# Single edits to a three-helix minibinder against a phosphopantetheine-binding protein

The target is a phosphopantetheine-binding protein from Streptosporangiaceae; the sequence shown may be one domain of it.

Target sequence: MTDSGGIVVEPWDDSFETVLRPHLMLLEPGMPIAADLDLREAGLDSLTLIEVLIAIETTYEIEFPDALLTGETFRTPGTLWTAISTIRDVPTGQAAS

Starting binder sequence: SMSAVEKLFAEEAEKIRKLSGEAQANALKALKQYIIDNFDPEYEMARKPRKLLQLAIDYYYDQ

Predicted structure:
């Protein structure tokens, strides 16, 4: 792992930021979405929580299981991406799209 | 195609977005209760919106 030259290694792809950023109304434009960013402080509220969840399910073609429908899942981009990754690792039935 | 419940949620979300704090939480509670009152509990298309609304309500109170 290296941080020389200002390289930021993020665990997610550009689609994740494209989905998430429009709902972070309190985050300064152009500011990086850090894995430990507090999503509430970035502007995620009760309504935008639902909107982000629906957008993620559409984008990644997944369904969140009940166990992951918790506030902790949506605490930071890191916890949210971990949940998405976990769900994506399980479905082996999708071979093409 | 959108279900009646999904369409209702989309329409009400625009109004709810203009609220904040407790007023927004109360509007989410009202919408959840409306769905409970007007859609059969066995109706599969209403199940997920009720869960999502409950999550959003809990998110407000878990400060």
């Amino acid at each position: 792992m290296t941080d020389s030259g200002g390289i930021v290694v993020e665990p997610w792809d550009d689609s994740f930021e494209t989905v998430l950023r429009p709902h972070l109304m309190l985050l300064e434009p152009g500011m990086p979405i850090a894995a430990d960013l507090d999503l509430r402080e970035a502007g995620l509220d009760s309504l935008t929580l639902i909107e982000v969840l629906i957008a993620i399910e559409t984008t990644y073609e997944i369904e969140f299981p009940d166990a992951l429908l918790t506030g902790e899942t949506f605490r930071t981009p890191g916890t949210l991406w971990t949940a998405i990754s976990t769900i994506r690792d399980v479905p082996t039935g999708q071979a093409a799209s | 195609s959108m279900s009646a419940v999904e369409k209702l949620f989309a329409e009400e979300a625009e109004k709810i977005r203009k609220l904040s704090g407790e007023a927004q939480a109360n509007a989410l509670k009202a919408l959840k209760q409306y769905i409970i009152d007007n859609f059969d509990p066995e109706y599969e298309m209403a199940r997920k919106p009720r869960k999502l609304l409950q999550l959003a309500i809990d998110y407000y109170y878990d400060q």

Every structure and every outcome below was computed, and no binding was measured in the laboratory.

Step 1. The first edit was Tyr60→Phe, in helix 3 of the binder. With Tyr60→Phe, the binder was predicted to bind the target far less tightly than the template, meaning the best design so far, which here was the starting design. Tyr60 had made only slight contact with the target's Ser46, and the variant could not be placed on the target with any confidence. The edit removes a single hydroxyl group and keeps the ring. So light a contact does not explain so large a predicted loss. The template kept Tyr60.

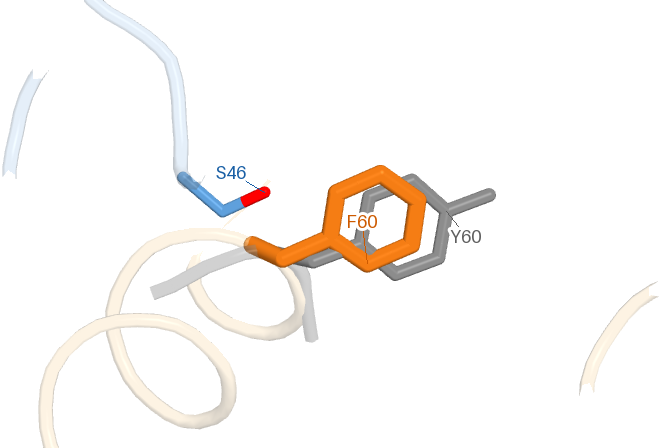
Close-up of Tyr60→Phe with the target's Ser46; the old side chain is gray, the new one orange and the target residue blue. Each close-up shows one of several predicted models, with close polar atoms joined by dashes; the description keeps to bonds found in a majority of the models.

Step 2. The next edit was Ala56→Leu, also in helix 3. By prediction, the binder with Ala56→Leu should bind the target far less avidly than the template. Ala56 had sat against the target's Ser46 and Ile50, and its backbone had hydrogen-bonded to Ser46. With leucine there, the model gave no trustworthy placement of the binder, so there were no new contacts to compare. Leucine is much larger than alanine, and the likely reason is that this close-packed spot had no room for it. The template kept Ala56.

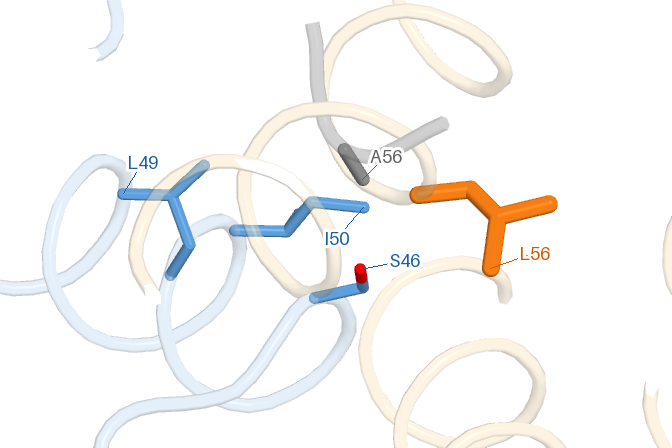
Close-up of Ala56→Leu, with the variant laid onto the earlier design's pose and the target's Ser46, Leu49 and Ile50 drawn.

Step 3. The edit was Arg50→Ile, again in helix 3. Quick pass on Arg50→Ile: it was predicted to help binding, by a plain margin. Arg50 had no lasting contact with the target, and Ile50 had none either. The edit trades a long, positively charged side chain for a shorter, greasy one, but the contacts do not show why that should matter. The gain is best taken as a prediction without an explanation. The edit was carried forward, so the template now had Ile50.

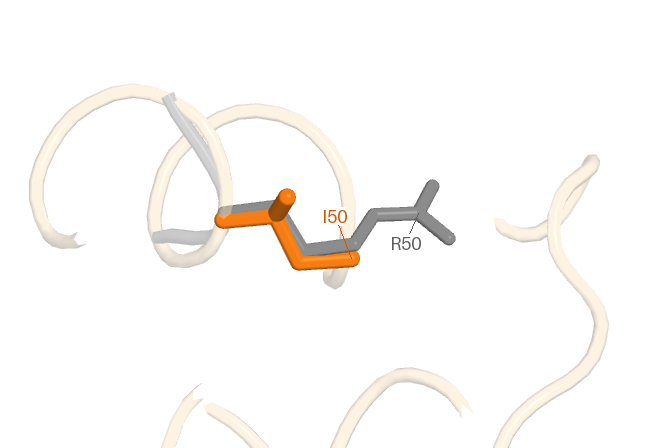
Close-up of Arg50→Ile; no target residue is close enough to be drawn.

Step 4. The edit was Lys48→Leu, near the start of helix 3. The Lys48→Leu variant showed greatly reduced predicted binding to the target. In the template, the positively charged Lys48 formed salt bridges with two acidic target residues, Glu57 and Glu63. Leucine carries no charge and cannot form either one, and the variant had no reliable placement on the target. The loss of charge pairing probably accounts for at least part of the result. The template kept Lys48.

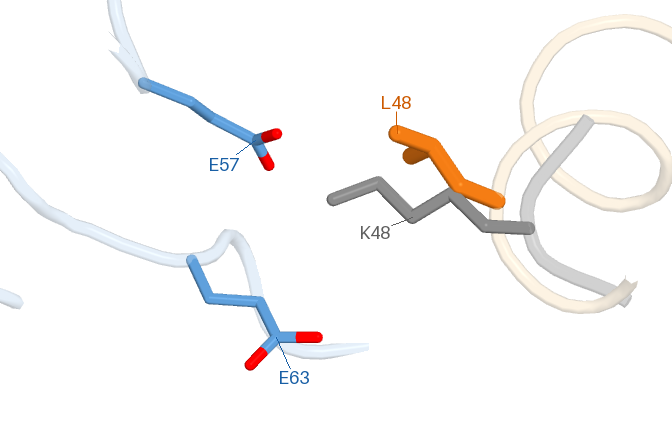
Close-up of Lys48→Leu with the target's Glu57 and Glu63.

Step 5. The edit was Ile16→Phe, in helix 1. The Ile16→Phe variant binds the target much worse, probably, according to the prediction. Ile16 had packed against the target's Leu47, and Phe16 still did. The changes lay elsewhere: the binder's Phe9 and Leu52 both lost their packing on the target's Ile50. Phenylalanine is bulkier than isoleucine, and the extra size may have disturbed how the neighboring parts of the binder settled on the target. The template kept Ile16.

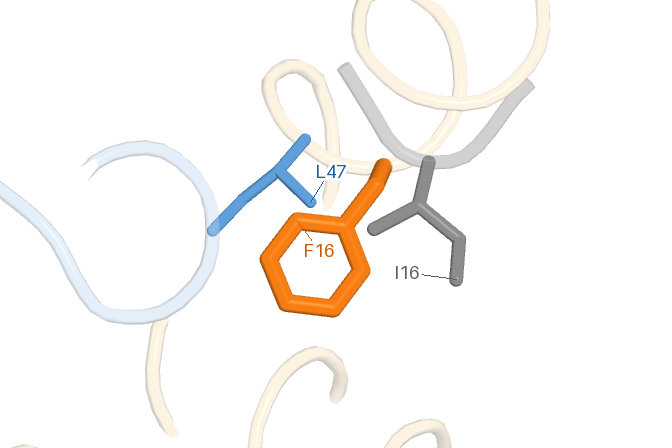
Close-up of Ile16→Phe with the target's Leu47.

Step 6. The edit was Phe9→Asp, in helix 1. With Phe9→Asp, the binder was predicted to bind the target far less tightly. Phe9 had laid its aromatic ring against the target's Ile50, a greasy partner. Asp9 is short and negatively charged, and it held no lasting contact with the target. The likely reason is that a charged side chain cannot replace the greasy contact that the ring had made. The template kept Phe9.

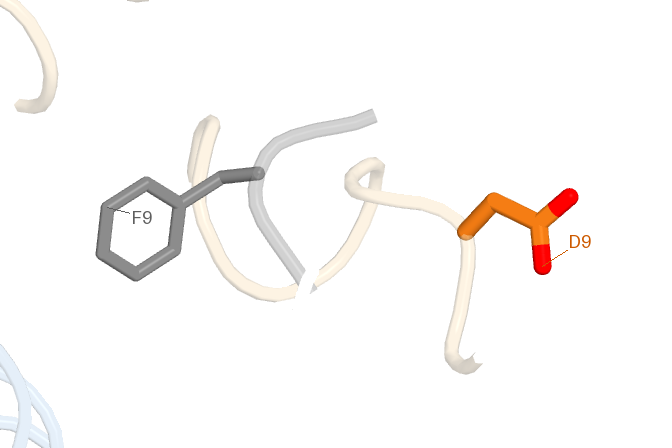
Close-up of Phe9→Asp, with the old binder laid onto the new pose; no target residue is close enough to be drawn.

Step 7. The edit was Ala56→Gly, at the helix 3 position already tried with leucine. By prediction, the binder with Ala56→Gly should bind the target far more avidly than the template. Glycine has no side chain beyond a hydrogen, so the packing of Ala56 on the target's Ser46 and Ile50 was gone, while the backbone hydrogen bond to Ser46 remained. Elsewhere, the side chain of the binder's Gln24 gained hydrogen bonds to the target's Asp45 and to the backbone of Ser46. The smaller residue may have let the two proteins settle together better, which would also fit the poor result with leucine. The edit was carried forward, so the template now had Ile50 and Gly56.

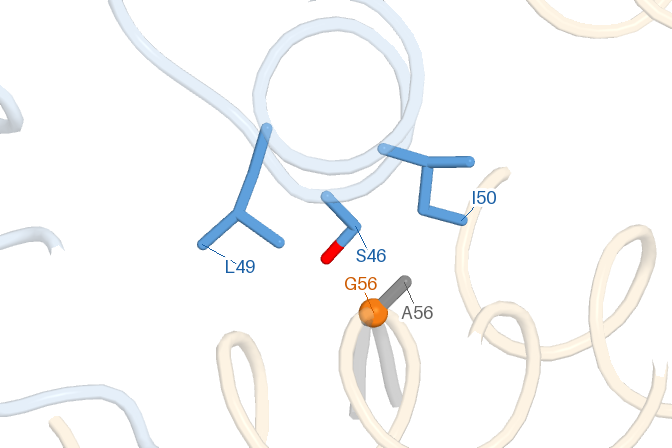
Close-up of Ala56→Gly with the target's Ser46, Leu49 and Ile50.

Step 8. The edit was Tyr60→Ser, at the position tried earlier with phenylalanine. Quick pass on Tyr60→Ser: it was predicted to hurt binding, by a plain margin. Tyr60 had only grazed the target's Ser46, whereas the backbone of Ser60 hydrogen-bonded to it, and the backbone of the binder's Asp62 gained a hydrogen bond to Arg40. Against that, Gln24 lost its hydrogen bond to the backbone of Leu47, and the binder's Gln63 lost both its hydrogen bond to Arg40 and its packing there. Phenylalanine had kept the ring without the hydroxyl, and serine kept a hydroxyl without the ring. Both fell short, so the position may need the two together. The template kept Tyr60.

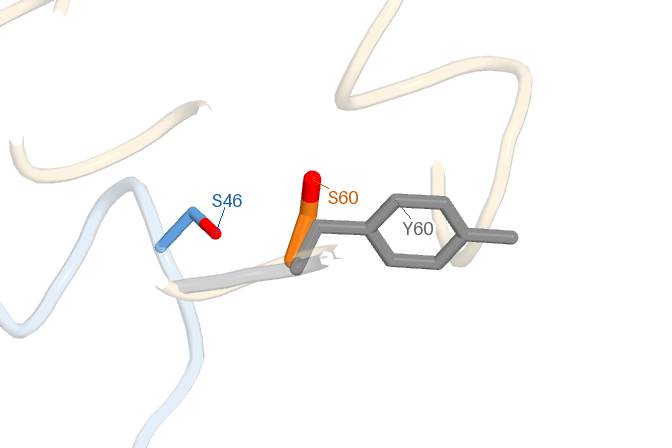
Close-up of Tyr60→Ser with the target's Ser46.

Step 9. The edit was Leu53→Ile, in helix 3. The Leu53→Ile variant showed essentially unchanged predicted binding to the target. The binder's Leu53 had touched the target's Ile50 only lightly, and Ile53 did the same. The neighboring Leu52 of the binder lost its packing on that same Ile50, with no clear cost in the prediction. The two side chains are equally greasy and nearly the same size, which probably explains the small effect. With no clear gain, the template kept Leu53.

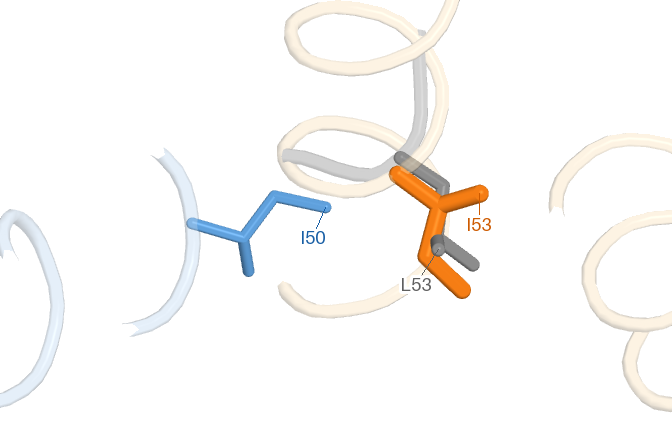
Close-up of Leu53→Ile with the target's Ile50.

Step 10. The edit was Pro49→Tyr, near the start of helix 3. The Pro49→Tyr variant binds the target better, probably, and the predicted gain was plain. Pro49 had made no lasting contact with the target. Tyr49 packed against the target's Ile54, adding a contact where there had been none. A large aromatic side chain suits a greasy neighbor such as isoleucine, and that new contact is the likely source of the gain. The edit was carried forward, so the template now had Tyr49, Ile50 and Gly56.

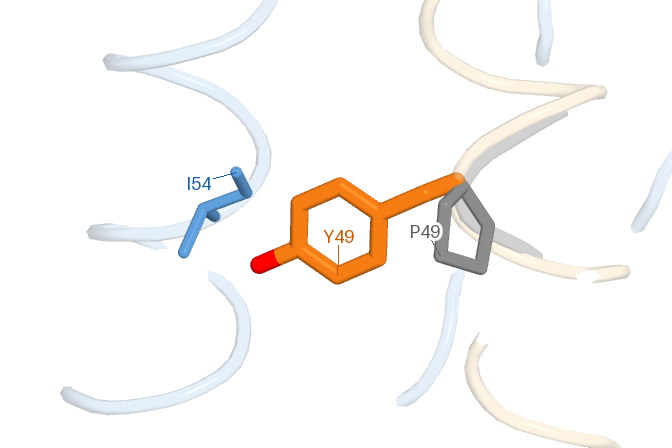
Close-up of Pro49→Tyr with the target's Ile54.

Step 11. The edit was Leu28→Arg, in helix 2. With Leu28→Arg, the binder was predicted to bind the target far less tightly. Leu28 had packed against the target's Ser46 and Ile50. Arginine is longer and positively charged, and with it the model found no dependable placement for the binder. The likely reason is that a charged group was poorly suited to a spot that a compact, greasy side chain had filled. The template kept Leu28.

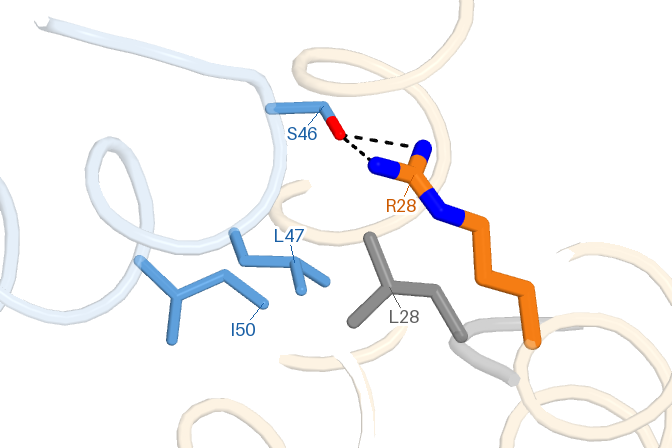
Close-up of Leu28→Arg with the target's Ser46, Leu47 and Ile50.

Step 12. The edit was Tyr59→Leu, toward the end of helix 3. By prediction, the binder with Tyr59→Leu should bind the target far less avidly than the template. Tyr59 had packed against four target residues, Arg40, Leu44, Asp45 and Leu49, and its backbone had hydrogen-bonded to Arg40. Leu59 kept only light contact with Leu49 and Gly71. Gln24 also lost its hydrogen bonds to Asp45 and to the backbones of Ser46 and Leu47. New packing by the binder's Leu53 on Ile50 and by Tyr60 on Ser46 did not make up for this. Leucine has no aromatic ring, and it probably could not cover the same surface. The template kept Tyr59.

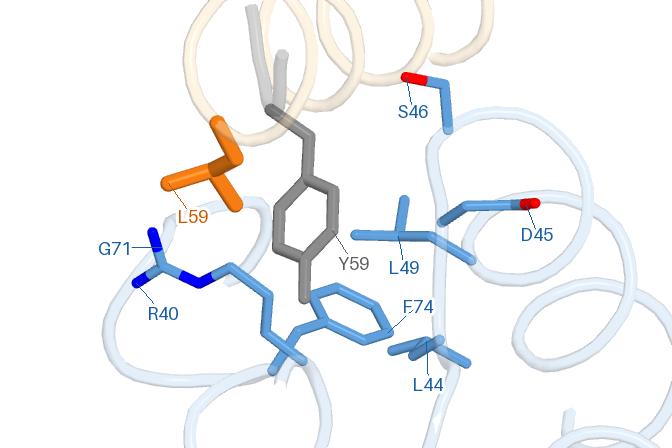
Close-up of Tyr59→Leu with the target's Arg40, Leu44, Asp45, Ser46, Leu49, Gly71 and Phe74.

Step 13. The edit was Arg17→His, in helix 1. Quick pass on Arg17→His: it was predicted to be roughly neutral for binding. Arg17 had packed on the target's Leu47 and formed a salt bridge with Glu51. His17 still packed on Leu47, and it met Glu51 through packing and a hydrogen bond instead. The binder's Gln24 also gained packing on Leu47. Both side chains are polar enough to pair with an acidic residue, which may be why the exchange cost so little. The template kept Arg17.

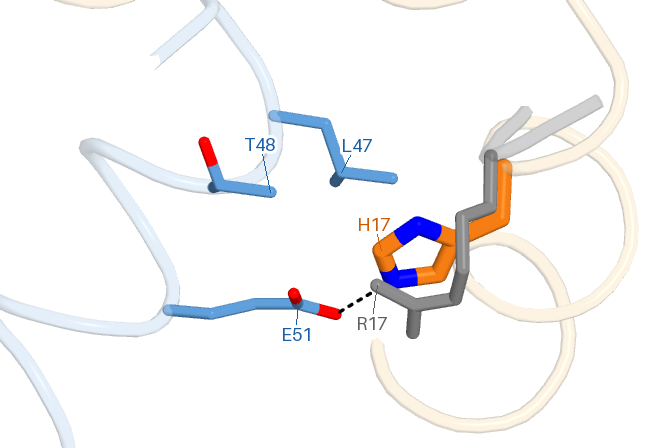
Close-up of Arg17→His with the target's Leu47, Thr48 and Glu51.

Step 14. The edit was Tyr59→Phe, at the position just tried with leucine. The Tyr59→Phe variant showed about the same predicted binding to the target as the template. Phe59 kept every contact that Tyr59 had made: packing on Arg40, Leu44, Asp45 and Leu49, and the backbone hydrogen bond to Arg40. The edit removes the hydroxyl but keeps the aromatic ring. Beside the poor result with leucine, this suggests that the ring matters most here and the hydroxyl matters little. The template kept Tyr59.

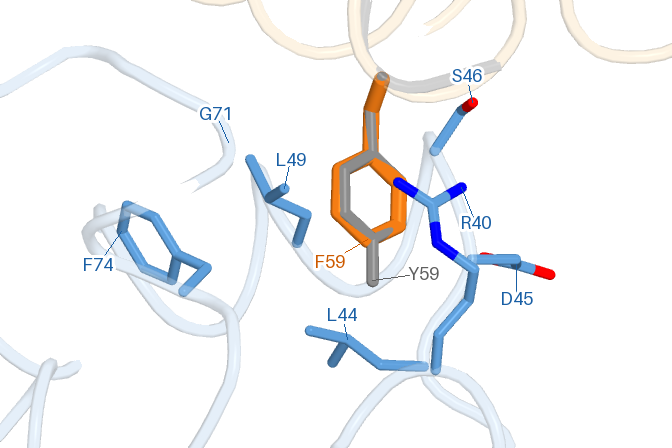
Close-up of Tyr59→Phe with the target's Arg40, Leu44, Asp45, Ser46, Leu49, Gly71 and Phe74.

Step 15. The edit was Leu52→Arg, in helix 3. The Leu52→Arg variant binds the target about equally, probably, as far as the prediction can tell. Leu52 had packed on the target's Ile50, Leu53 and Ile54. Arg52 kept the last two, lost Ile50 and formed a salt bridge with Glu57. At the same time, the binder's Lys48 lost its own salt bridge with Glu57, while the binder's Leu55 gained packing on Phe74. The new charge pairing seems to have been offset by the contacts given up. The template kept Leu52.

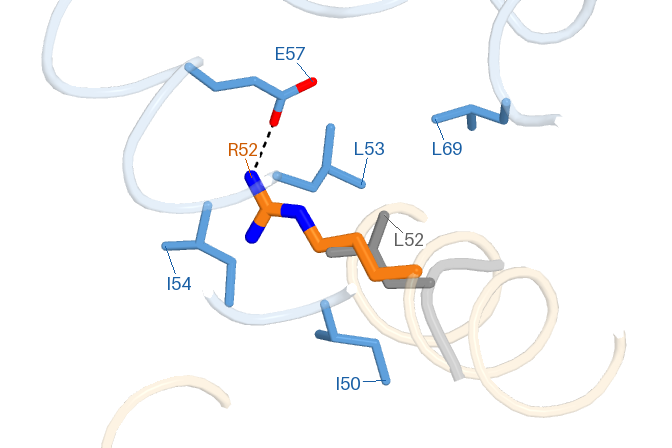
Close-up of Leu52→Arg with the target's Ile50, Leu53, Ile54, Glu57 and Leu69.

Step 16. The edit was Ile16→Thr, at the helix 1 position tried earlier with phenylalanine. With Ile16→Thr, the binder was predicted to bind the target about as tightly as the template. Thr16 still packed on the target's Leu47, as Ile16 had, and Gln24 gained packing on the same residue. Threonine is similar in size to isoleucine but more polar. The position may therefore accept some polarity more readily than the added bulk of phenylalanine. The template kept Ile16.

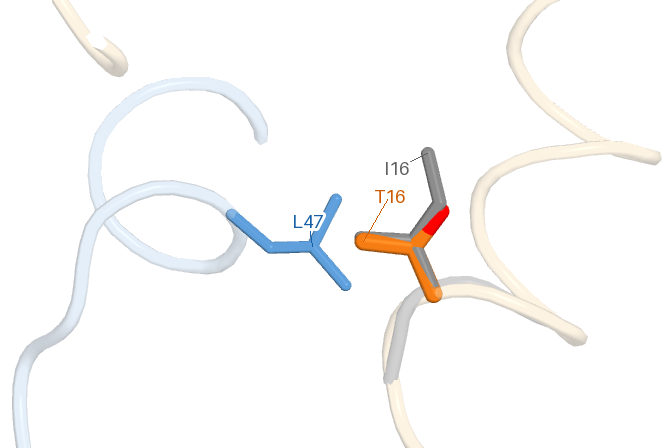
Close-up of Ile16→Thr with the target's Leu47.

The best design overall was the template from step 10, which differs from the starting binder by Pro49→Tyr, Arg50→Ile and Ala56→Gly. It was predicted to bind far better than the start, in a pose modelled with confidence.

Final binder sequence: SMSAVEKLFAEEAEKIRKLSGEAQANALKALKQYIIDNFDPEYEMARKYIKLLQLGIDYYYDQ

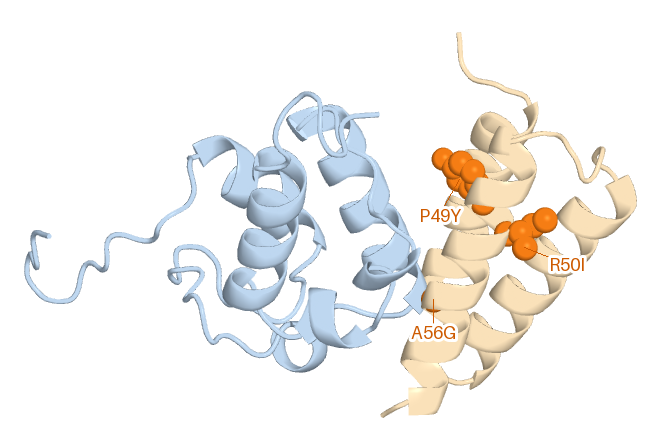
The whole final complex, with the target in pale blue, the binder in pale orange and the side chains that differ from the start as orange spheres.

What this target wants from a binder, as far as these predictions go, is a greasy core ringed by well-placed charge. The core forms around the target's Leu47, Ile50 and Ile54. There the predictions favor an aromatic side chain at binder position 9, leucine at 28 and tyrosine at 49, and they disfavor a charged residue at 9 or 28. Position 52 is more forgiving, since leucine and arginine came out about even. Position 16 took isoleucine or threonine but not the bulkier phenylalanine.

Next to the target's Ser46, position 56 should be as small as possible: glycine was favored over alanine, and leucine was strongly disfavored. Position 59 calls for an aromatic ring, with tyrosine and phenylalanine about equal and leucine much worse. Position 60 is best left as tyrosine, though its slight contact does not explain why.

Around the rim, the target's acidic residues favor partners that can pair with them. Lysine at 48 faces Glu57 and Glu63, and replacing it with leucine was heavily penalized. Arginine or histidine at 17 can serve Glu51. Lys51, which forms a salt bridge with Asp66, and Gln24, which hydrogen-bonds to Asp45 and to the backbones of Ser46 and Leu47, look useful in the final model, but neither was tested by an edit. Isoleucine at 50 was favored over arginine without touching the target, so it is a result to keep rather than a rule to extend.